A nanobody against a DUF4440 domain protein

The starting design is a nanobody that rests against helices and loops of a DUF4440 domain-containing protein from Microbacterium testaceum. Its structures, and every effect on binding described here, are computed rather than measured.

Target sequence: MDTEAAWAAERALLRPDVRHDETALRTLLAPDFREFGQSGRAYDRNQMIAALLVSPGEDVPIHLSEQTTLPLGPDTVLLTYLLSHDGRLSRRSSVWRCADGEPRLVFHQGTSVGG

Starting nanobody: EVQLLESGGGLVQAGDSLRLSCAASGRTSSSGAMGWFRQAPGKEREFVAAIRKITGLTYYADSVKGRFTISRDNAKNTVYLQMNSLKPEDTAIYYCAAGTKVSGSRLRRQESYLYWGQGTQVTVSS

Co-folded model of the target and the binder:
Amino acid sequence: MDTEAAWAAERALLRPDVRHDETALRTLLAPDFREFGQSGRAYDRNQMIAALLVSPGEDVPIHLSEQTTLPLGPDTVLLTYLLSHDGRLSRRSSVWRCADGEPRLVFHQGTSVGG
Amino acid sequence: EVQLLESGGGLVQAGDSLRLSCAASGRTSSSGAMGWFRQAPGKEREFVAAIRKITGLTYYADSVKGRFTISRDNAKNTVYLQMNSLKPEDTAIYYCAAGTKVSGSRLRRQESYLYWGQGTQVTVSS
Repeated sequence: MDTEAAWAAERALLRPDVRHDETALRTLLAPDFREFGQSGRAYDRNQMIAALLVSPGEDVPIHLSEQTTLPLGPDTVLLTYLLSHDGRLSRRSSVWRCADGEPRLVFHQGTSVGG
Repeated sequence: EVQLLESGGGLVQAGDSLRLSCAASGRTSSSGAMGWFRQAPGKEREFVAAIRKITGLTYYADSVKGRFTISRDNAKNTVYLQMNSLKPEDTAIYYCAAGTKVSGSRLRRQESYLYWGQGTQVTVSS
């Protein structure tokens, strides 16, 4: 289990340059990736990539806090954290599969705090 | 097109350290990896180390783990190989490689890389 690899990959997905790079996204997102967004919308990998590629590429301040790491199996880990993005707070959860030392995101969910 | 230029090779004694540099010019994918391979006389080119540009994840051959460290410059398109505790068996031409869209164990395969430098000689004497 390489939990540092999972955190490195999580932080990479928060960067605007990665979020607008289809090849990088296909490297980091598992083929069976699913996300429930803060709005309640569900995404698979292709839907998430399509949404990210057309989104504005604004570089706004982000800050992670309250990081926790919970091993779920020999190559699977759950990450949770509090994300501050442009002054808005959300709680995040990510399930990473780190087979062969390469993290692949299987699931992500964000939940707004205070709203 | 990507051009790779290695530097930092030389002649050293066993136990010494060397630092190799590889400067890349031209357009490269932000999602790719860069790596180091080496080839001793009469042997096949073998994997040494690789680094993913996106995440900074590193990969090493078992023979160099704990002795070699691959890194990249945050502001430059340059990759370094810090080689400590050098042994005579580390003697080889060291090649920089780039231009891959694969990940994981496939980064250890020379055929996964499209671009190669001309190599820099490292000679470790006893």

Numbering runs sequentially along each chain, without an antibody scheme. In CDR1, binder S30 hydrogen-bonds to target D21, and S31 lies against T23 and A24. In CDR2, I54 touches target A24 and L28 and makes a backbone hydrogen bond to R15. Binder T55 and L57 cover the target's A5, A8 and A9, with L57 also reaching P103, while Y59 hydrogen-bonds to target E102. In CDR3, S103 touches target E102 and S105 hydrogen-bonds to D100. Each mutant is compared with the parent sequence, the best design at that point, and all swaps are in the binder.

1. Problem: Can R52→H with K101→T be regarded as beneficial for engaging the target? Solution: No, it is predicted to be detrimental. R52 only grazes target T27 and E102, and K101 has no stable partner, yet the mutant cannot be placed reliably. The contacts do not explain this, though removing positive charge near an acidic surface may matter.

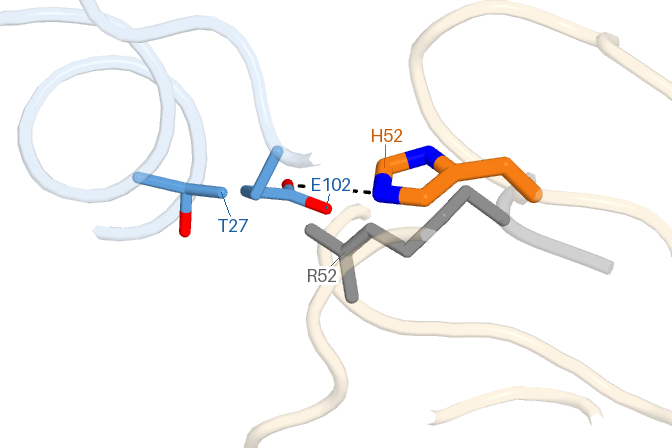
R52→H near target T27 and E102, with the old side chain gray, the new one orange and target residues blue. Only one of the repeated predictions is pictured each time, with dashes for its possible hydrogen bonds; only those that persist from model to model count as bonds in the text.

2. Problem: Does the L57→F, Y59→N mutant gain or lose affinity? Solution: Neither; predicted affinity is about conserved. F57 keeps target A5 but trades A8 and P103 for D2 and E4. N59 loses the hydrogen bond to target E102, and binder S103 forms one instead, perhaps compensating. The parent sequence stays.

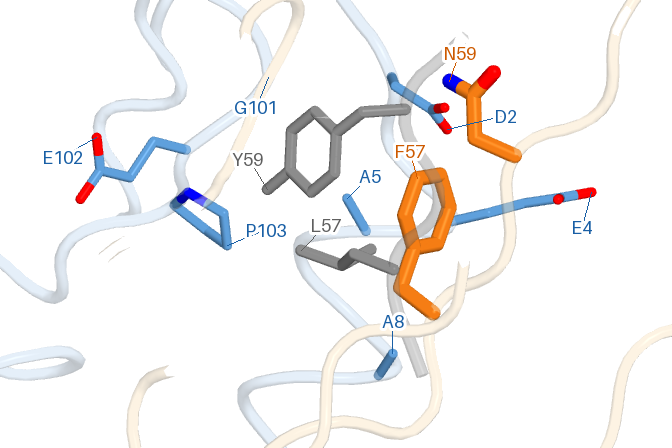
L57→F and Y59→N beside target D2, E4, A5, A8 and E102.

3. Problem: In what direction, if any, would I54→P with Y59→I move binding? Solution: Sharply downward, by prediction. No dependable pose emerges. Proline constrains the backbone that bonded to target R15, and isoleucine cannot replace tyrosine's hydrogen bond to target E102, so either swap could contribute.

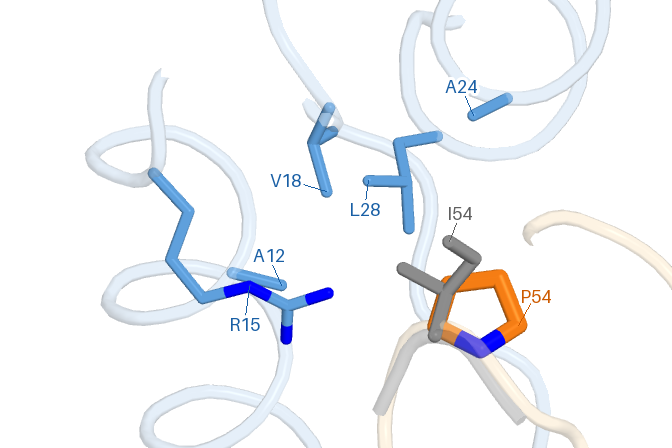
I54→P, laid onto the parent's pose, near target R15, A24 and L28.

4. Problem: How would L57→K with S103→Y change engagement? Solution: It greatly weakens modelled engagement, leaving the pose uncertain. Lysine brings charge to leucine's nonpolar site on target A5, A8 and P103, while tyrosine may be too bulky where serine met target E102.

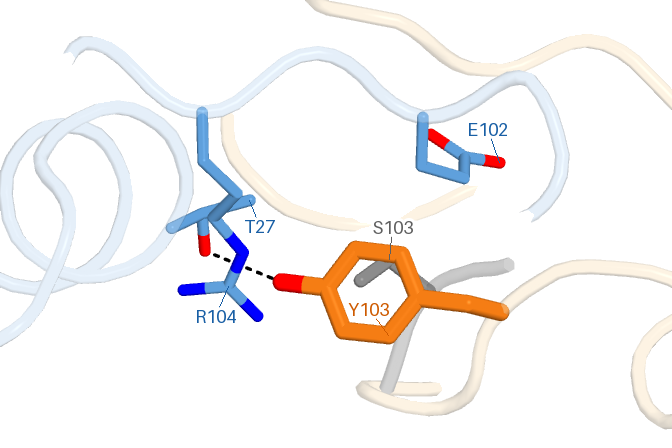
S103→Y near target T27, E102 and R104.

5. Problem: Would S31→L, K53→L, L57→R and G104→A hurt how this binder sticks? Solution: Yes, they are predicted to hurt, and no pose is trustworthy. K53 had no lasting contact and G104 only skimmed target D100 and E102, whereas S31 and L57 lay against target helices. Arginine may suit the alanine patch poorly, but four swaps obscure the cause.

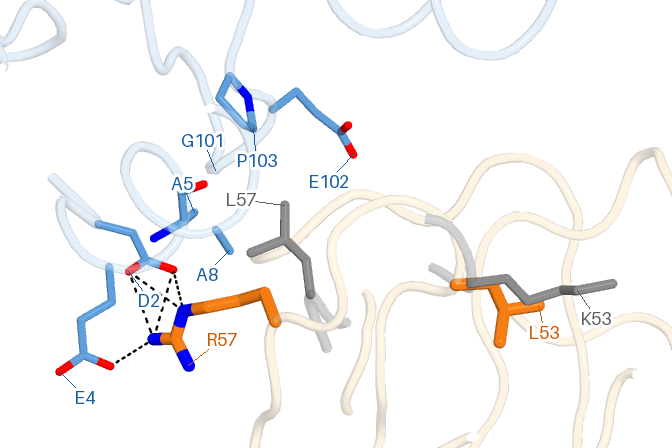
L57→R and K53→L, with target E4, A5, A8 and P103.

6. Problem: Can R52→K, Y59→R, S103→N and S105→H be regarded as beneficial? Solution: Yes, they are predicted to be beneficial, and this mutant becomes the parent sequence. K52 forms a salt bridge with target E102, which arginine only grazed, and R59 leaves E102 to pair with D2 and E4. N103 still touches target E102, while H105 lies against D100 and bonds to its backbone. The pose shifts, bringing binder L57 onto target E4 and breaking S30's bond to D21. Charge pairing plausibly outweighs that loss.

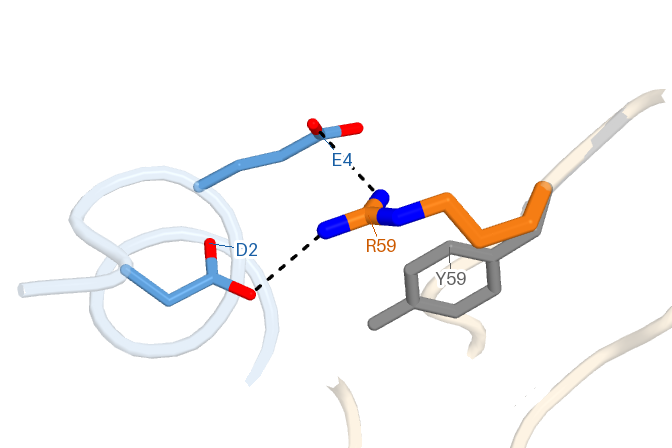
Y59→R near target D2 and E4, with the old binder laid onto the new pose.

7. Problem: Does the R59→Y, G104→K mutant gain or lose affinity? Solution: It gains predicted affinity and is carried forward. Y59 gives up both salt bridges and has no stable partner. K104 takes over the bridge to target D2, touches G101 and keeps glycine's backbone bond to E102. Binder S30 regains target D21, I54 adds T27 and L57 recovers A8. Reaching D2 from CDR3 may let the other loops sit better.

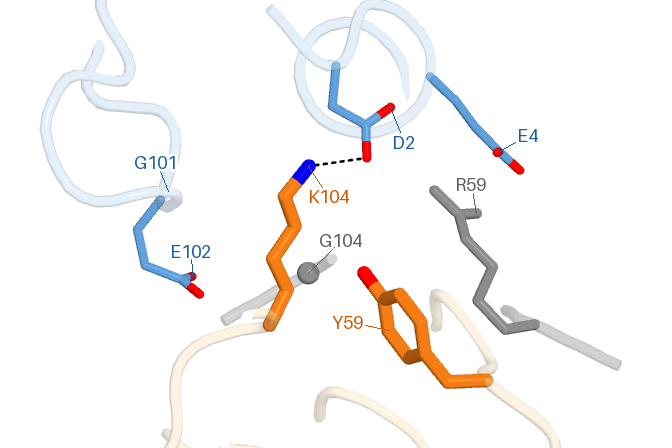
G104→K and R59→Y beside target D2, E4, G101 and E102.

8. Problem: In what direction, if any, would S31→R with H105→S move binding? Solution: Upward, by prediction, making this the parent sequence. Where histidine leaned on target D100, S105 hydrogen-bonds to it through both backbone and side chain. Binder N103 also bonds to D100, although K104 loses its backbone bond to target E102. S31 only brushed target T23 and T27, and R31 approaches the like-charged target R104, so the bonds to D100 seem the likelier benefit.

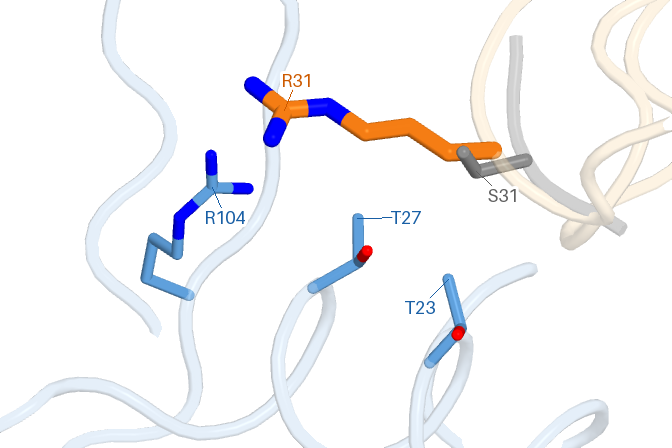
S31→R near target T23, T27 and R104.

9. Problem: How would S30→Y with T55→W change engagement? Solution: It severely weakens predicted engagement, and the pose becomes unreliable. S30 bonded to target D21, and T55 fitted against A8 and A9. Large aromatic rings may crowd one or both sites.

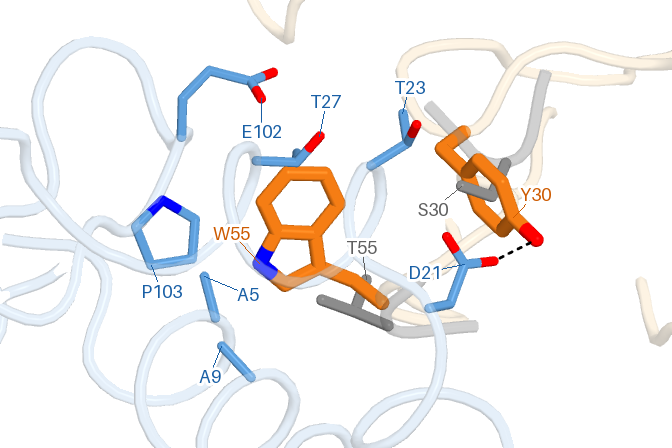
T55→W and S30→Y, with target A5, A9, D21 and T23.

10. Problem: Would L57→Y with V102→R hurt how this binder sticks? Solution: Yes, it is predicted to hurt badly. Y57 keeps leucine's contacts with target E4, A5 and A8 and adds a hydrogen bond to D2. However, binder position 102, which formerly grazed target E102, now holds positive charge near target R104. Binder N103 loses target D100 and E102, though S105 gains a bond to D100's backbone. Repulsion may be unsettling CDR3.

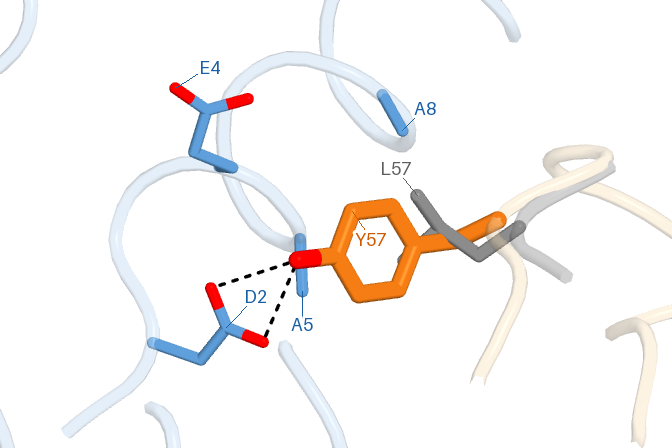
L57→Y beside target D2, E4, A5 and A8.

11. Problem: Can I54→T with S105→G be regarded as beneficial? Solution: No, it is predicted to be strongly detrimental, with no credible pose. Threonine offers less nonpolar surface to target A24, T27 and L28, and glycine lacks the hydroxyl that bonded to target D100. Either loss could matter.

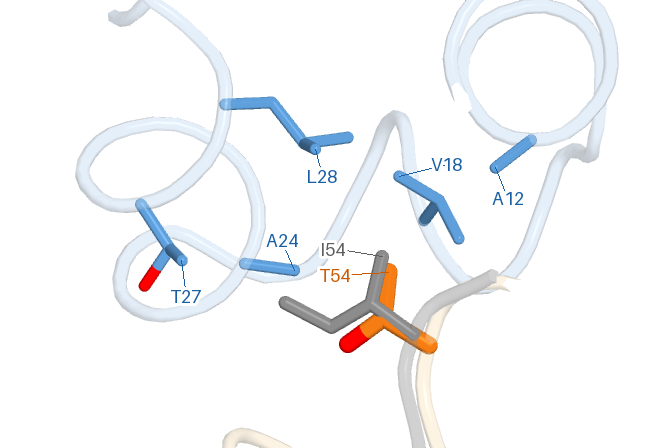
I54→T, laid onto the parent's pose, near target A24, T27 and L28.

12. Problem: Does the L57→F, K104→Y mutant gain or lose affinity? Solution: It loses much of its predicted affinity. F57 keeps leucine's partners and adds target D2. Y104 spreads over target A5 and G101 through P103 and moves its backbone bond from D100 to G101, but forfeits the D2 salt bridge. Binder N103 loses its bond to target D100, and S30 switches from D21 to T27. Since F57 appeared in a neutral mutant, losing lysine is the likelier cause.

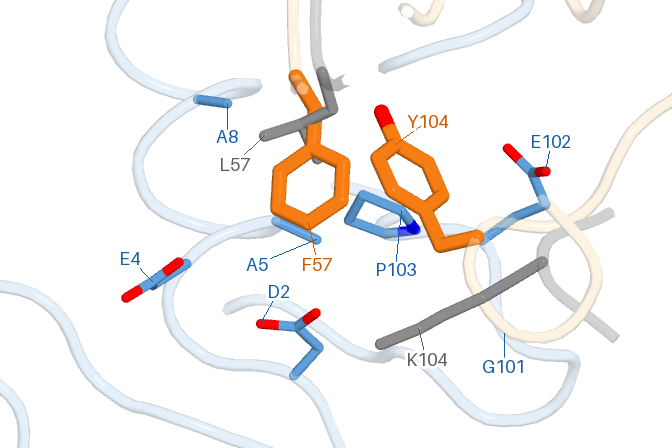
K104→Y and L57→F among target D2, E4, A5, G101 and P103.

13. Problem: In what direction, if any, would K52→G with N103→S move binding? Solution: Downward, by prediction. S103 still bonds to target D100 and touches E102, though it covers D100 less than asparagine does. G52 loses the salt bridge to target E102, probably the greater cost.

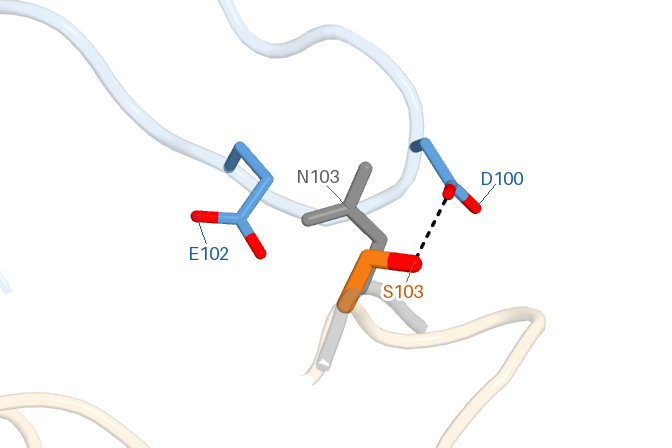
N103→S beside target D100 and E102.

14. Problem: How would R31→Y, I54→L, T55→K and L57→R change engagement? Solution: They greatly weaken predicted engagement, and the binder cannot be positioned with confidence. Tyrosine removes the charge near target R104, but leucine reshapes the contact with target A24, T27 and L28. Two long, charged side chains also replace those covering target A5, A8 and A9, which may suit that largely nonpolar patch poorly.

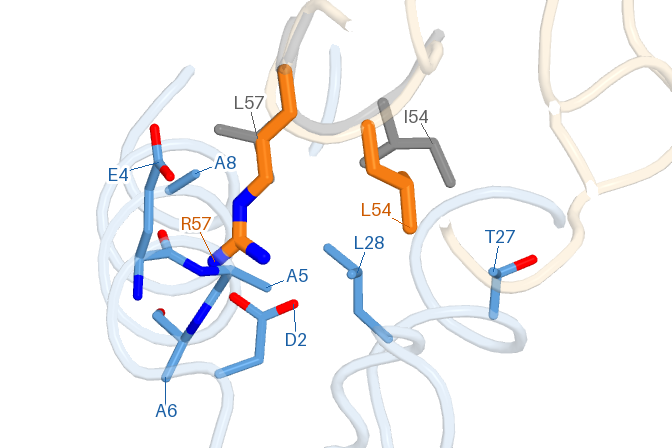
I54→L and L57→R, laid onto the parent's pose, near target A5, A8, T27 and L28.

15. Problem: Would S29→V, R31→K, K104→L and S105→R hurt how this binder sticks? Solution: Yes, they are predicted to hurt considerably. V29 loses serine's faint contact with target T23, and K31 merely brushes T23 and T27. L104 touches target G101 and bonds to E102 through the backbone but cannot pair with D2, while R105 loses the hydrogen bonds to D100. Binder S30 and N103 lose their bonds too, and R72 nears the like-charged target R15. The missing polar contacts probably dominate.

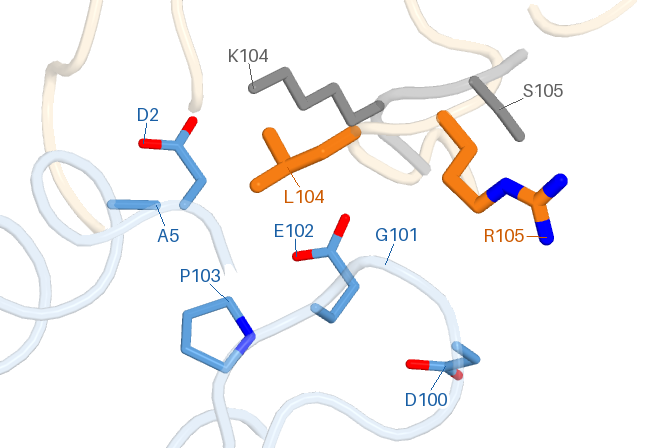
K104→L and S105→R near target D2, D100, G101 and E102.

The best design overall is mutant 8, which carries S31→R, R52→K, S103→N and G104→K relative to the start. It is predicted to bind far better, with a confidently modelled interface.

Final nanobody: EVQLLESGGGLVQAGDSLRLSCAASGRTSSRGAMGWFRQAPGKEREFVAAIKKITGLTYYADSVKGRFTISRDNAKNTVYLQMNSLKPEDTAIYYCAAGTKVNKSRLRRQESYLYWGQGTQVTVSS

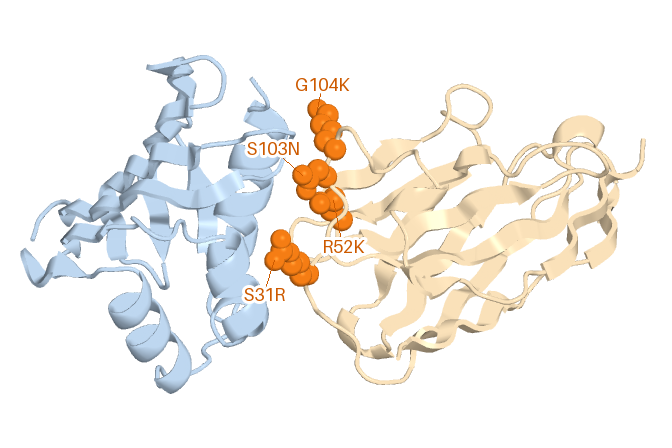
The final complex, with the target pale blue, the binder pale orange and side chains that differ from the start as orange spheres.

For this target, the predictions favor lysines at binder positions 52 and 104, pairing with target E102 and D2, and small polar side chains at 30, 103 and 105, hydrogen-bonding to target D21 and D100. They favor compact, uncharged I54, T55 and L57 against the target's helices. Binder position 59 needs no lasting contact, and R31 has no demonstrated benefit of its own. They disfavor mutants with charge at binder 55 or 57, aromatic bulk at 30 and 55, arginine at 102, or replacements for I54 or either lysine. Because the swaps always come in groups, each of these preferences is an inference.